# Substitutions in a nanobody against a Deinococcus L-PSP protein

The target is the putative endoribonuclease L-PSP from Deinococcus.

Target sequence: MNSDSRTSGAQPPAGPAASARRPFSLTRKAAGLLFISGQVGLDPQTQQLVPGGFASEFAQMMTNLTGILEAHQLSLADLVSVNVYLTTPDDYTRLNELYLAAFADPLPTRTTVIVQALPLGASVEIQGTAALGGAETA

Starting nanobody, numbered sequentially along the chain: QVQLQESGGGLVQAGGSLRLSCAASGTKSPIFYYGWYRQAPGKERELVAGIFSNGGTLYADSVKSRFTISRDNAKNTVYLQMNSLKPEDTAVYYCAATPPDEGPSIYWGQGTQVTVSS

A model of the two together, with the target as the first chain:
Amino acid sequence: MNSDSRTSGAQPPAGPAASARRPFSLTRKAAGLLFISGQVGLDPQTQQLVPGGFASEFAQMMTNLTGILEAHQLSLADLVSVNVYLTTPDDYTRLNELYLAAFADPLPTRTTVIVQALPLGASVEIQGTAALGGAETA
Amino acid sequence: QVQLQESGGGLVQAGGSLRLSCAASGTKSPIFYYGWYRQAPGKERELVAGIFSNGGTLYADSVKSRFTISRDNAKNTVYLQMNSLKPEDTAVYYCAATPPDEGPSIYWGQGTQVTVSS
Repeated sequence: MNSDSRTSGAQPPAGPAASARRPFSLTRKAAGLLFISGQVGLDPQTQQLVPGGFASEFAQMMTNLTGILEAHQLSLADLVSVNVYLTTPDDYTRLNELYLAAFADPLPTRTTVIVQALPLGASVEIQGTAALGGAETA
Repeated sequence: QVQLQESGGGLVQAGGSLRLSCAASGTKSPIFYYGWYRQAPGKERELVAGIFSNGGTLYADSVKSRFTISRDNAKNTVYLQMNSLKPEDTAVYYCAATPPDEGPSIYWGQGTQVTVSS
């Protein structure tokens, strides 16, 4: 392994062959809920964290979460609960600003925890649970 | 796939204004997030401003109150109004977009040069 190149490489994205198995499901459905594995600000094409700092990681993280929800025909409005993980309390006020900028009512319940480290050296991670079968009014 | 085209860069004297535009094409879904980033020579690329699909905005502290980000969803276009420009704002400005439906990757424009002379 030559380098930790999360943000440094100028490599063109390659569509990776799906060769390694994750030791977990991206999503699971049960009891009318969609459980979603934690998301970080990872660019899926490069498998690296996006450049630009905490706010940029947050934006990509939310984009990744939104993409998973849309694959199930859901949106952020269908989230009922989230857990947010930070690596420093210094980011808490910034988190709240970004969070309110990204979400609209109704807001999910939220727990925020400061942890020692996150995968890939991420600065923020979100785990969401959504309600399935959002009713459409005719 | 998503393609981004920036415009509006140039040379301006300190205290002046510029308006950057970035048009997105090749997407089937609305863009969830647009960002303006900048990179000066020898520096890392940094976030300047961002805007989510619900209209929520964020700004770097160094540009807060001087720059305004906005979006026109009908034109798939994001704007950065830059007022009270300073020599420190000199950089290549990049548009970024993160559409969820095309594999939620970040897509980058080619960049537009902004040069603020004293």

All structures and binding effects here are computed predictions, and experiments might show otherwise.

## Step 1: P104G

Predicted affinity with P104G is greatly improved. In the binder's CDR3, proline rests against target P44 and T63 while its backbone hydrogen-bonds to target Q60. Glycine gives up the packing but keeps the bond, so the gain may come from a freer backbone. P104G enters the baseline, the best design so far.

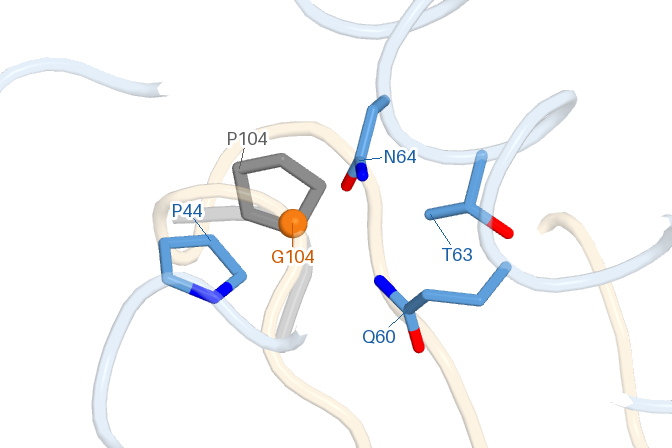
P104G near target P44, Q60 and T63, with the old side chain gray, the new one orange and target residues blue. The close-ups each come from a single predicted structure, whose polar contacts are dashed; only those that persist from model to model count as bonds in the text.

## Step 2: Y33F and G56D

Given Y33F and G56D, the nanobody will likely bind much worse. Either ring at CDR1 position 33 contacts target A59. In CDR2, aspartate presses against target A101, which glycine only grazed. Binder N54 loses its hydrogen bond to the target's A102 backbone, and binder S105 its bond to target D43. Crowding by a charged group may be responsible, but neither substitution is isolated. The baseline stays.

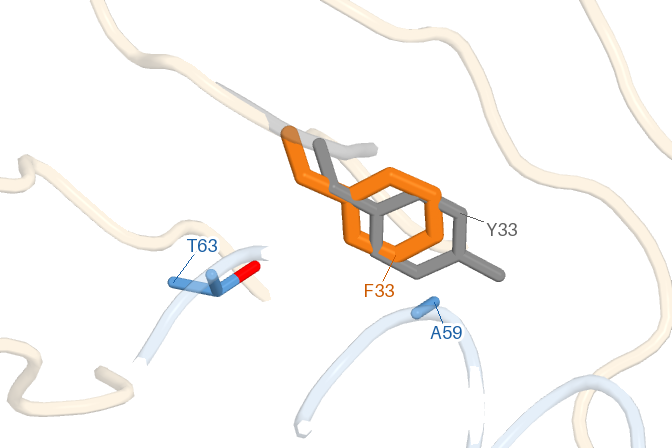
Y33F beside target A59 and T63.

## Step 3: F32V and Y33S

The prediction for F32V with Y33S is that binding is sharply down. In the baseline, F32 lies against target M62, T63, T66 and L76, and binder Y33 against target A59. The variant cannot be placed reliably, so its contacts are unknown. Smaller side chains plausibly leave this helical surface uncovered, and both are dropped.

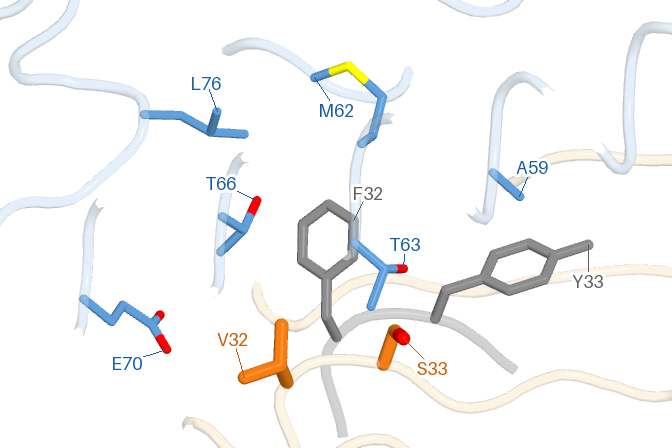
F32V and Y33S with target A59, M62, T63, T66 and L76.

## Step 4: L58Y and E102L

The computed effect of L58Y and E102L on binding is positive. Leucine at CDR2 position 58 reaches only target L98, whereas tyrosine's broad ring also meets A55, R94 and E97. In CDR3, E102 has no stable partner, and leucine brushes target G67 and A71. The added coverage seems to outweigh a lost hydrogen bond from the binder's Y59 backbone to target R94. Both substitutions join the baseline.

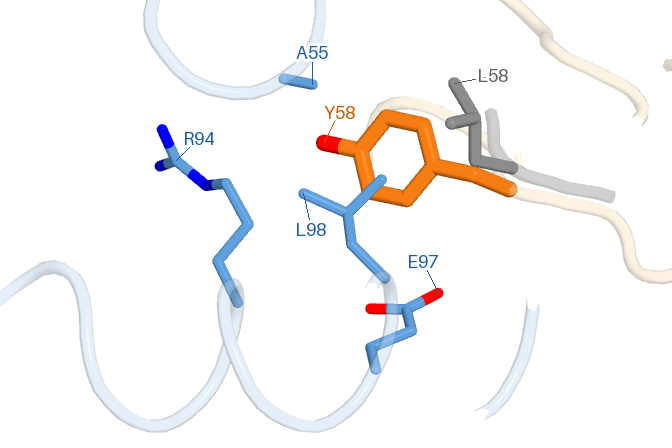
L58Y among target A55, R94, E97 and L98.

## Step 5: F32Y, G103K and S105L

Modelled affinity with F32Y, G103K and S105L is severely compromised. Binder Y32 loses target L76, perhaps because a hydroxyl suits that nonpolar spot poorly. Lysine, like glycine, only skims target P44. Leucine cannot make serine's hydrogen bond to target D43, and binder I106 leaves target V50. Any of these losses could contribute, and the baseline is unchanged.

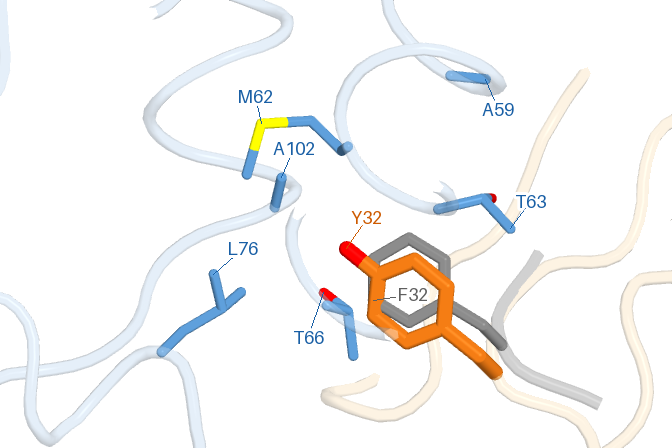
F32Y near target M62, T63, T66 and L76.

## Step 6: Y33F, Y58W and P100A

With Y33F, Y58W and P100A, the nanobody is expected to bind better. Tryptophan gives up target R94, keeps A55, E97 and L98, and adds a hydrogen bond to E97, presumably through its ring NH. Binder F33 still contacts target A59, while alanine sits more lightly than proline on target T66 and E70.

The new bond is an appealing explanation, but the gain belongs to the set, and all three carry forward. Y33F's presence here suggests that G56D was the problem in step 2.

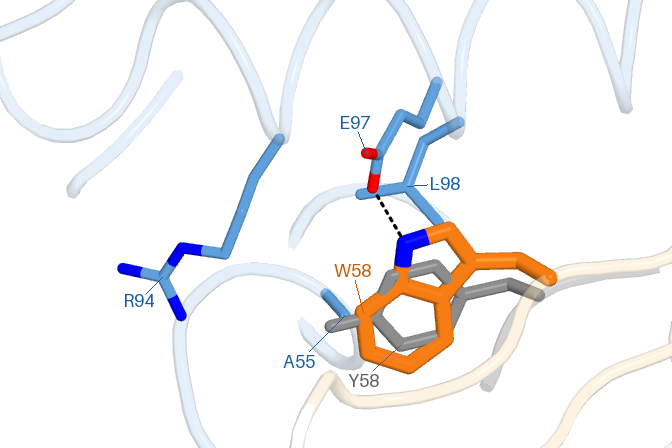
Y58W with target A55, R94, E97 and L98.

## Step 7: F52Y and L102Y

The call for F52Y with L102Y is that predicted binding is down. In CDR2, Y52 keeps target A101 and A102 but loses F58. Binder L102, which now lies against target G67 and I68, becomes a tyrosine that merely grazes target L26 and A71. Hydrogen bonds from binder N54 to target A101 and binder W58 to target E97 also disappear. Both tyrosines appear to fit less snugly, and neither is kept.

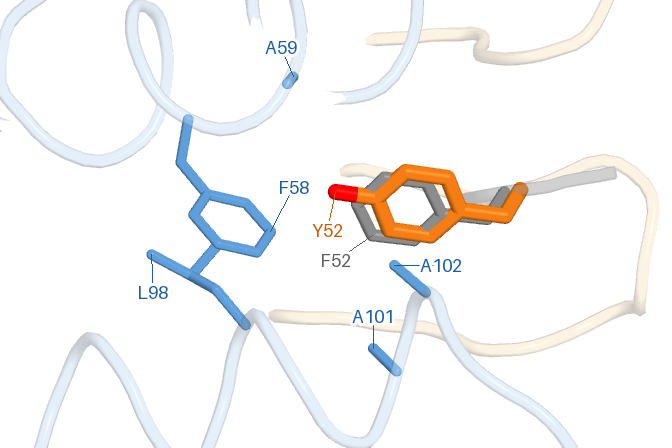
F52Y beside target F58, A101 and A102.

## Step 8: N54T, W58Y and S105I

N54T, W58Y and S105I have a negative predicted effect on binding. Asparagine hydrogen-bonds to the target backbone at A101 and A102, while threonine reaches only A101. Tyrosine regains target R94 but lacks the E97 bond, and isoleucine keeps target Q45 but cannot bond to D43. Contacts with target I68 and V50 also go. The thinner hydrogen bonding probably matters, and the baseline stands.

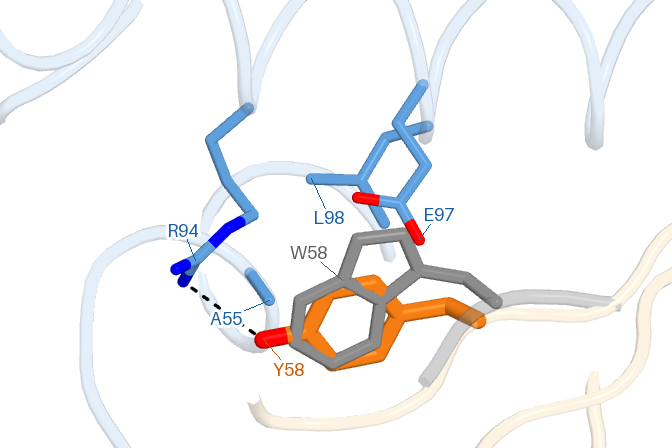
W58Y among target A55, R94, E97 and L98.

## Step 9: N54E, G104D and I106Y

Computed affinity with N54E, G104D and I106Y is heavily compromised. Glutamate meets target A104 in place of asparagine's bonds to the target backbone. Aspartate loses glycine's bond to target Q60, and tyrosine lies against Q60 instead of target D43 and V50. Binder W58 loses its bond to target E97, and binder W108 leaves target P51. Larger side chains seem to disturb both loops, and none is retained.

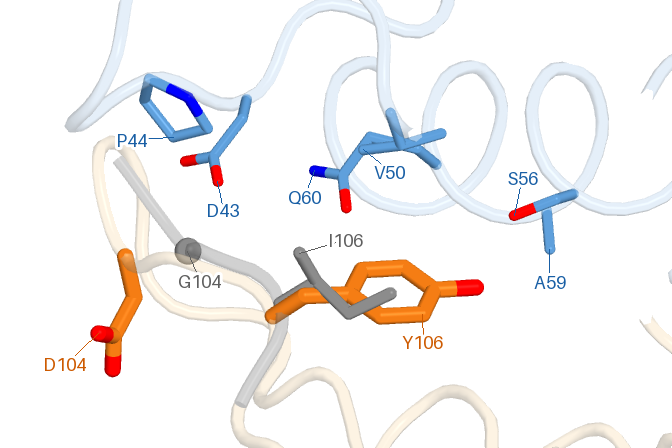
I106Y and G104D near target D43, P44, V50 and Q60.

## Step 10: F32W, F33G and N54D

If given F32W, F33G and N54D, the nanobody will likely bind far worse. No dependable arrangement emerges, so any explanation rests on chemistry. Tryptophan may be too large for the patch around target M62, glycine removes the ring on target A59, and aspartate cannot donate hydrogen bonds to backbone carbonyls as asparagine can. The baseline holds.

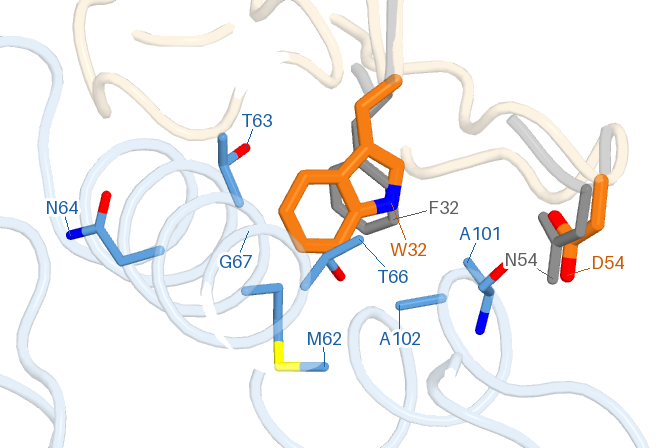
F32W and N54D laid onto the earlier design's pose, near target M62, T63, A101 and A102.

## Step 11: G56V, L102Y and G103L

For G56V, L102Y and G103L, modelled binding is steeply down. The nanobody shifts on the target. Valine meets target E97 and L98, tyrosine contacts E70 instead of G67 and I68, and binder L103 finds no lasting partner. Binder F32 moves from target M62, T63 and T66 to A59, A101 and A102. Added bulk may force this move, and the substitutions are discarded.

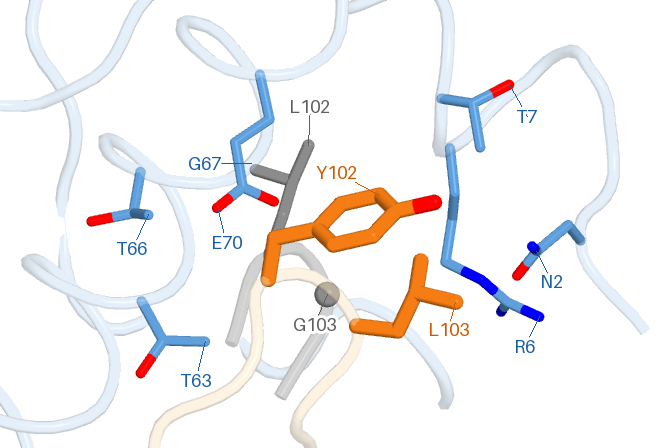
L102Y and G103L near target T66, G67 and E70, with the old binder laid onto the new pose.

## Step 12: T98I, L102Y and G104L

The expected effect of T98I, L102Y and G104L on binding is negative. Isoleucine spreads over target A59, Q60 and T63 but lacks threonine's hydrogen bond to T63. Tyrosine keeps target I68 without G67, and leucine loses the backbone bond to target Q60. A new bond from the binder's G103 backbone to target Q45 apparently cannot compensate, so the baseline remains.

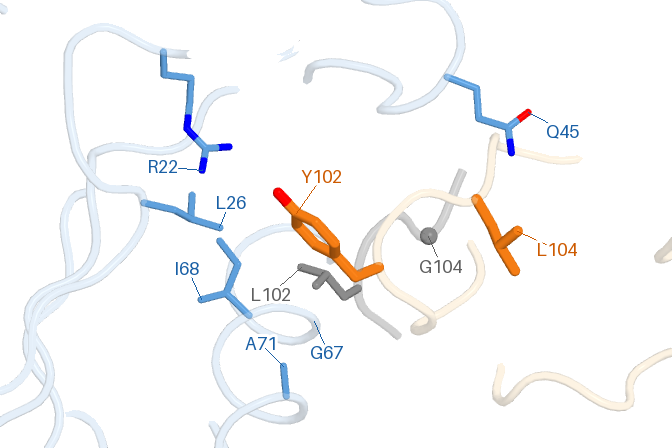
L102Y and G104L with target Q45, G67, I68 and A71.

## Step 13: T98K

Predicted affinity with T98K is strongly compromised. Lysine still touches target T63 but makes no hydrogen bond to it. Binder G104 also loses its bond to target Q60, and binder I106 its contact with target V50. This lone substitution suggests that a compact, hydrogen-bonding residue here helps seat the rest of CDR3. Threonine stays.

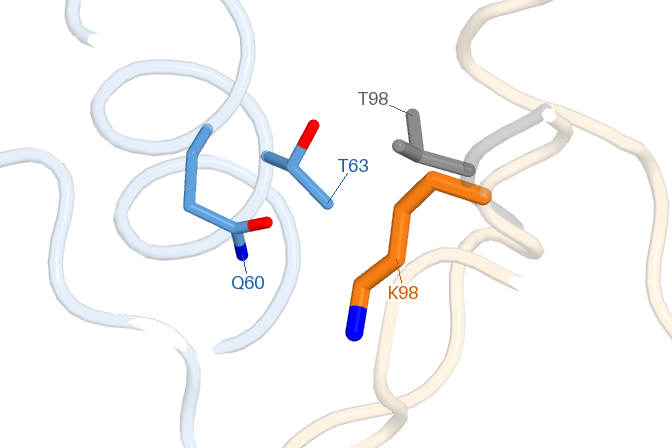
T98K beside target Q60 and T63.

## Step 14: F32G and G103Y

With F32G and G103Y, the nanobody is predicted to bind worse. Glycine gives up the ring's contacts with target M62, T63, T66 and L76, while position 103 still only brushes target P44. Binder T98 also loses its bond to target T63. Lost nonpolar packing is a likely cause, and neither substitution is adopted.

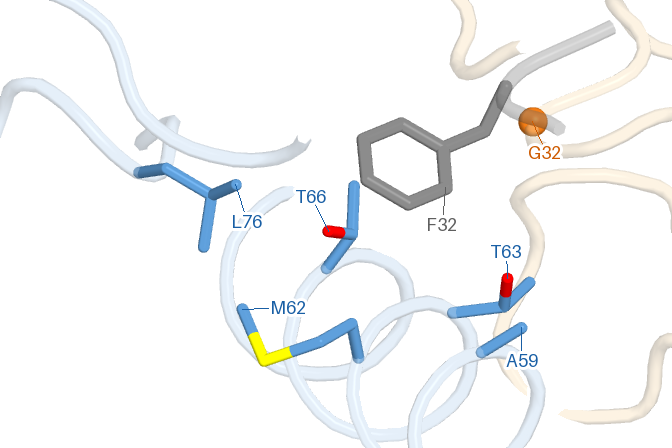
F32G near target M62, T63, T66 and L76.

## Step 15: F52Y and G104M

The call for F52Y with G104M is that computed binding is down. Binder Y52 again loses target F58. Methionine keeps the backbone bond to target Q60 and adds contacts with T63, T66 and G67. However, binder W58 and T98 lose their hydrogen bonds, and binder L102 leaves target I68. These losses seem to outweigh the extra packing, and the baseline is kept.

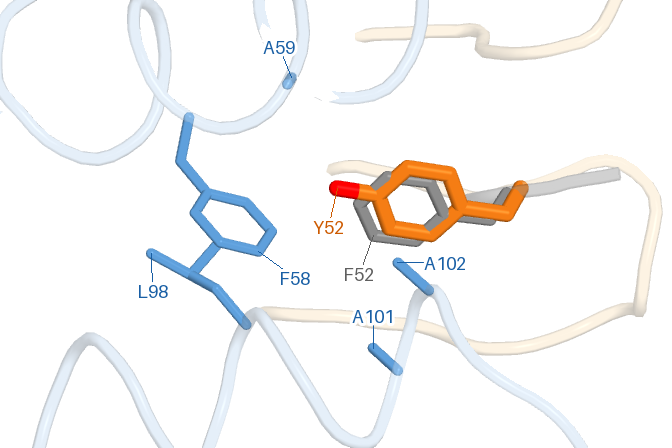
F52Y with target F58, L98, A101 and A102.

## Step 16: F33S and A100D

The modelled effect of F33S and A100D on binding is strongly negative. Serine only skims target A59 and T63, and aspartate puts a negative charge near target E70, which alanine lightly touched. Binder F32 loses target L76, although binder N54 gains a bond to the target's F103 backbone. Repulsion and lost packing may both contribute, and neither substitution is kept.

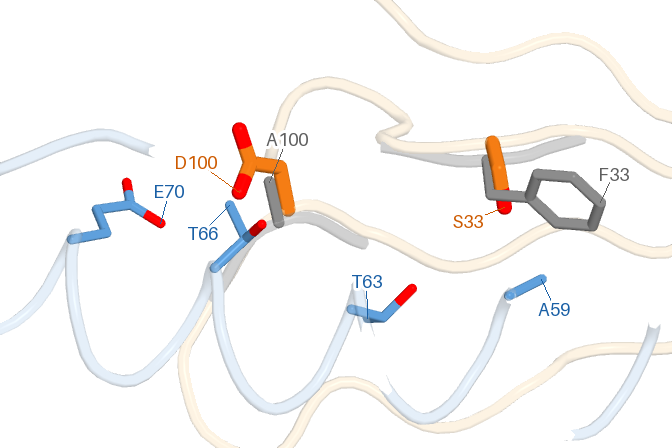
A100D and F33S near target A59, T63, T66 and E70.

## The final design and what the target favors

The best design comes from step 6 and is predicted to bind far better than the start. It carries Y33F, L58W, P100A, E102L and P104G, and its interface is modelled with confidence.

Final sequence: QVQLQESGGGLVQAGGSLRLSCAASGTKSPIFFYGWYRQAPGKERELVAGIFSNGGTWYADSVKSRFTISRDNAKNTVYLQMNSLKPEDTAVYYCAATPADLGGSIYWGQGTQVTVSS

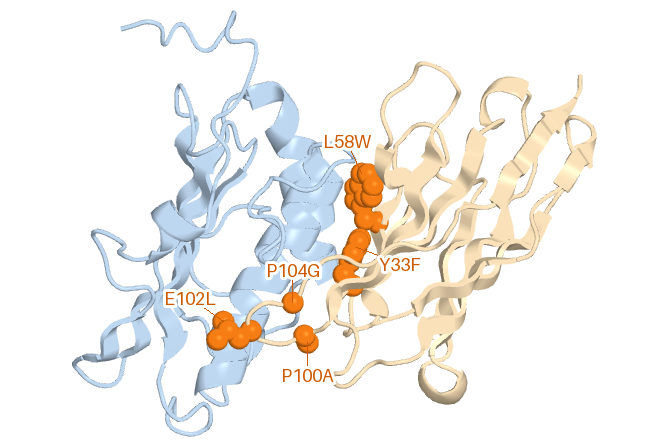
The final complex, with the target pale blue, the binder pale orange and side chains that differ from the start as orange spheres.

The predictions favor nonpolar binder side chains against the target's helices: phenylalanine at 32 on target M62 and L76, a ring at 33 on target A59, phenylalanine at 52 on target F58, and leucine at 102 on target G67 and I68. Tryptophan at 58 combines packing with a hydrogen bond to target E97.

They also favor compact hydrogen-bonding residues: binder N54 for the target's A101 and A102 backbone, binder T98 for target T63, and binder S105 for target D43. Glycine suits binder position 104, whose backbone bonds to target Q60. Only P104G and T98K are tested alone, so the other preferences are less certain.

On the binder, the predictions argue against removing the CDR1 rings, putting tyrosine at 32, 52 or 102, enlarging the glycines at 56, 103 or 104, trading hydrogen bonds for bulk, and placing an acidic side chain beside target E70.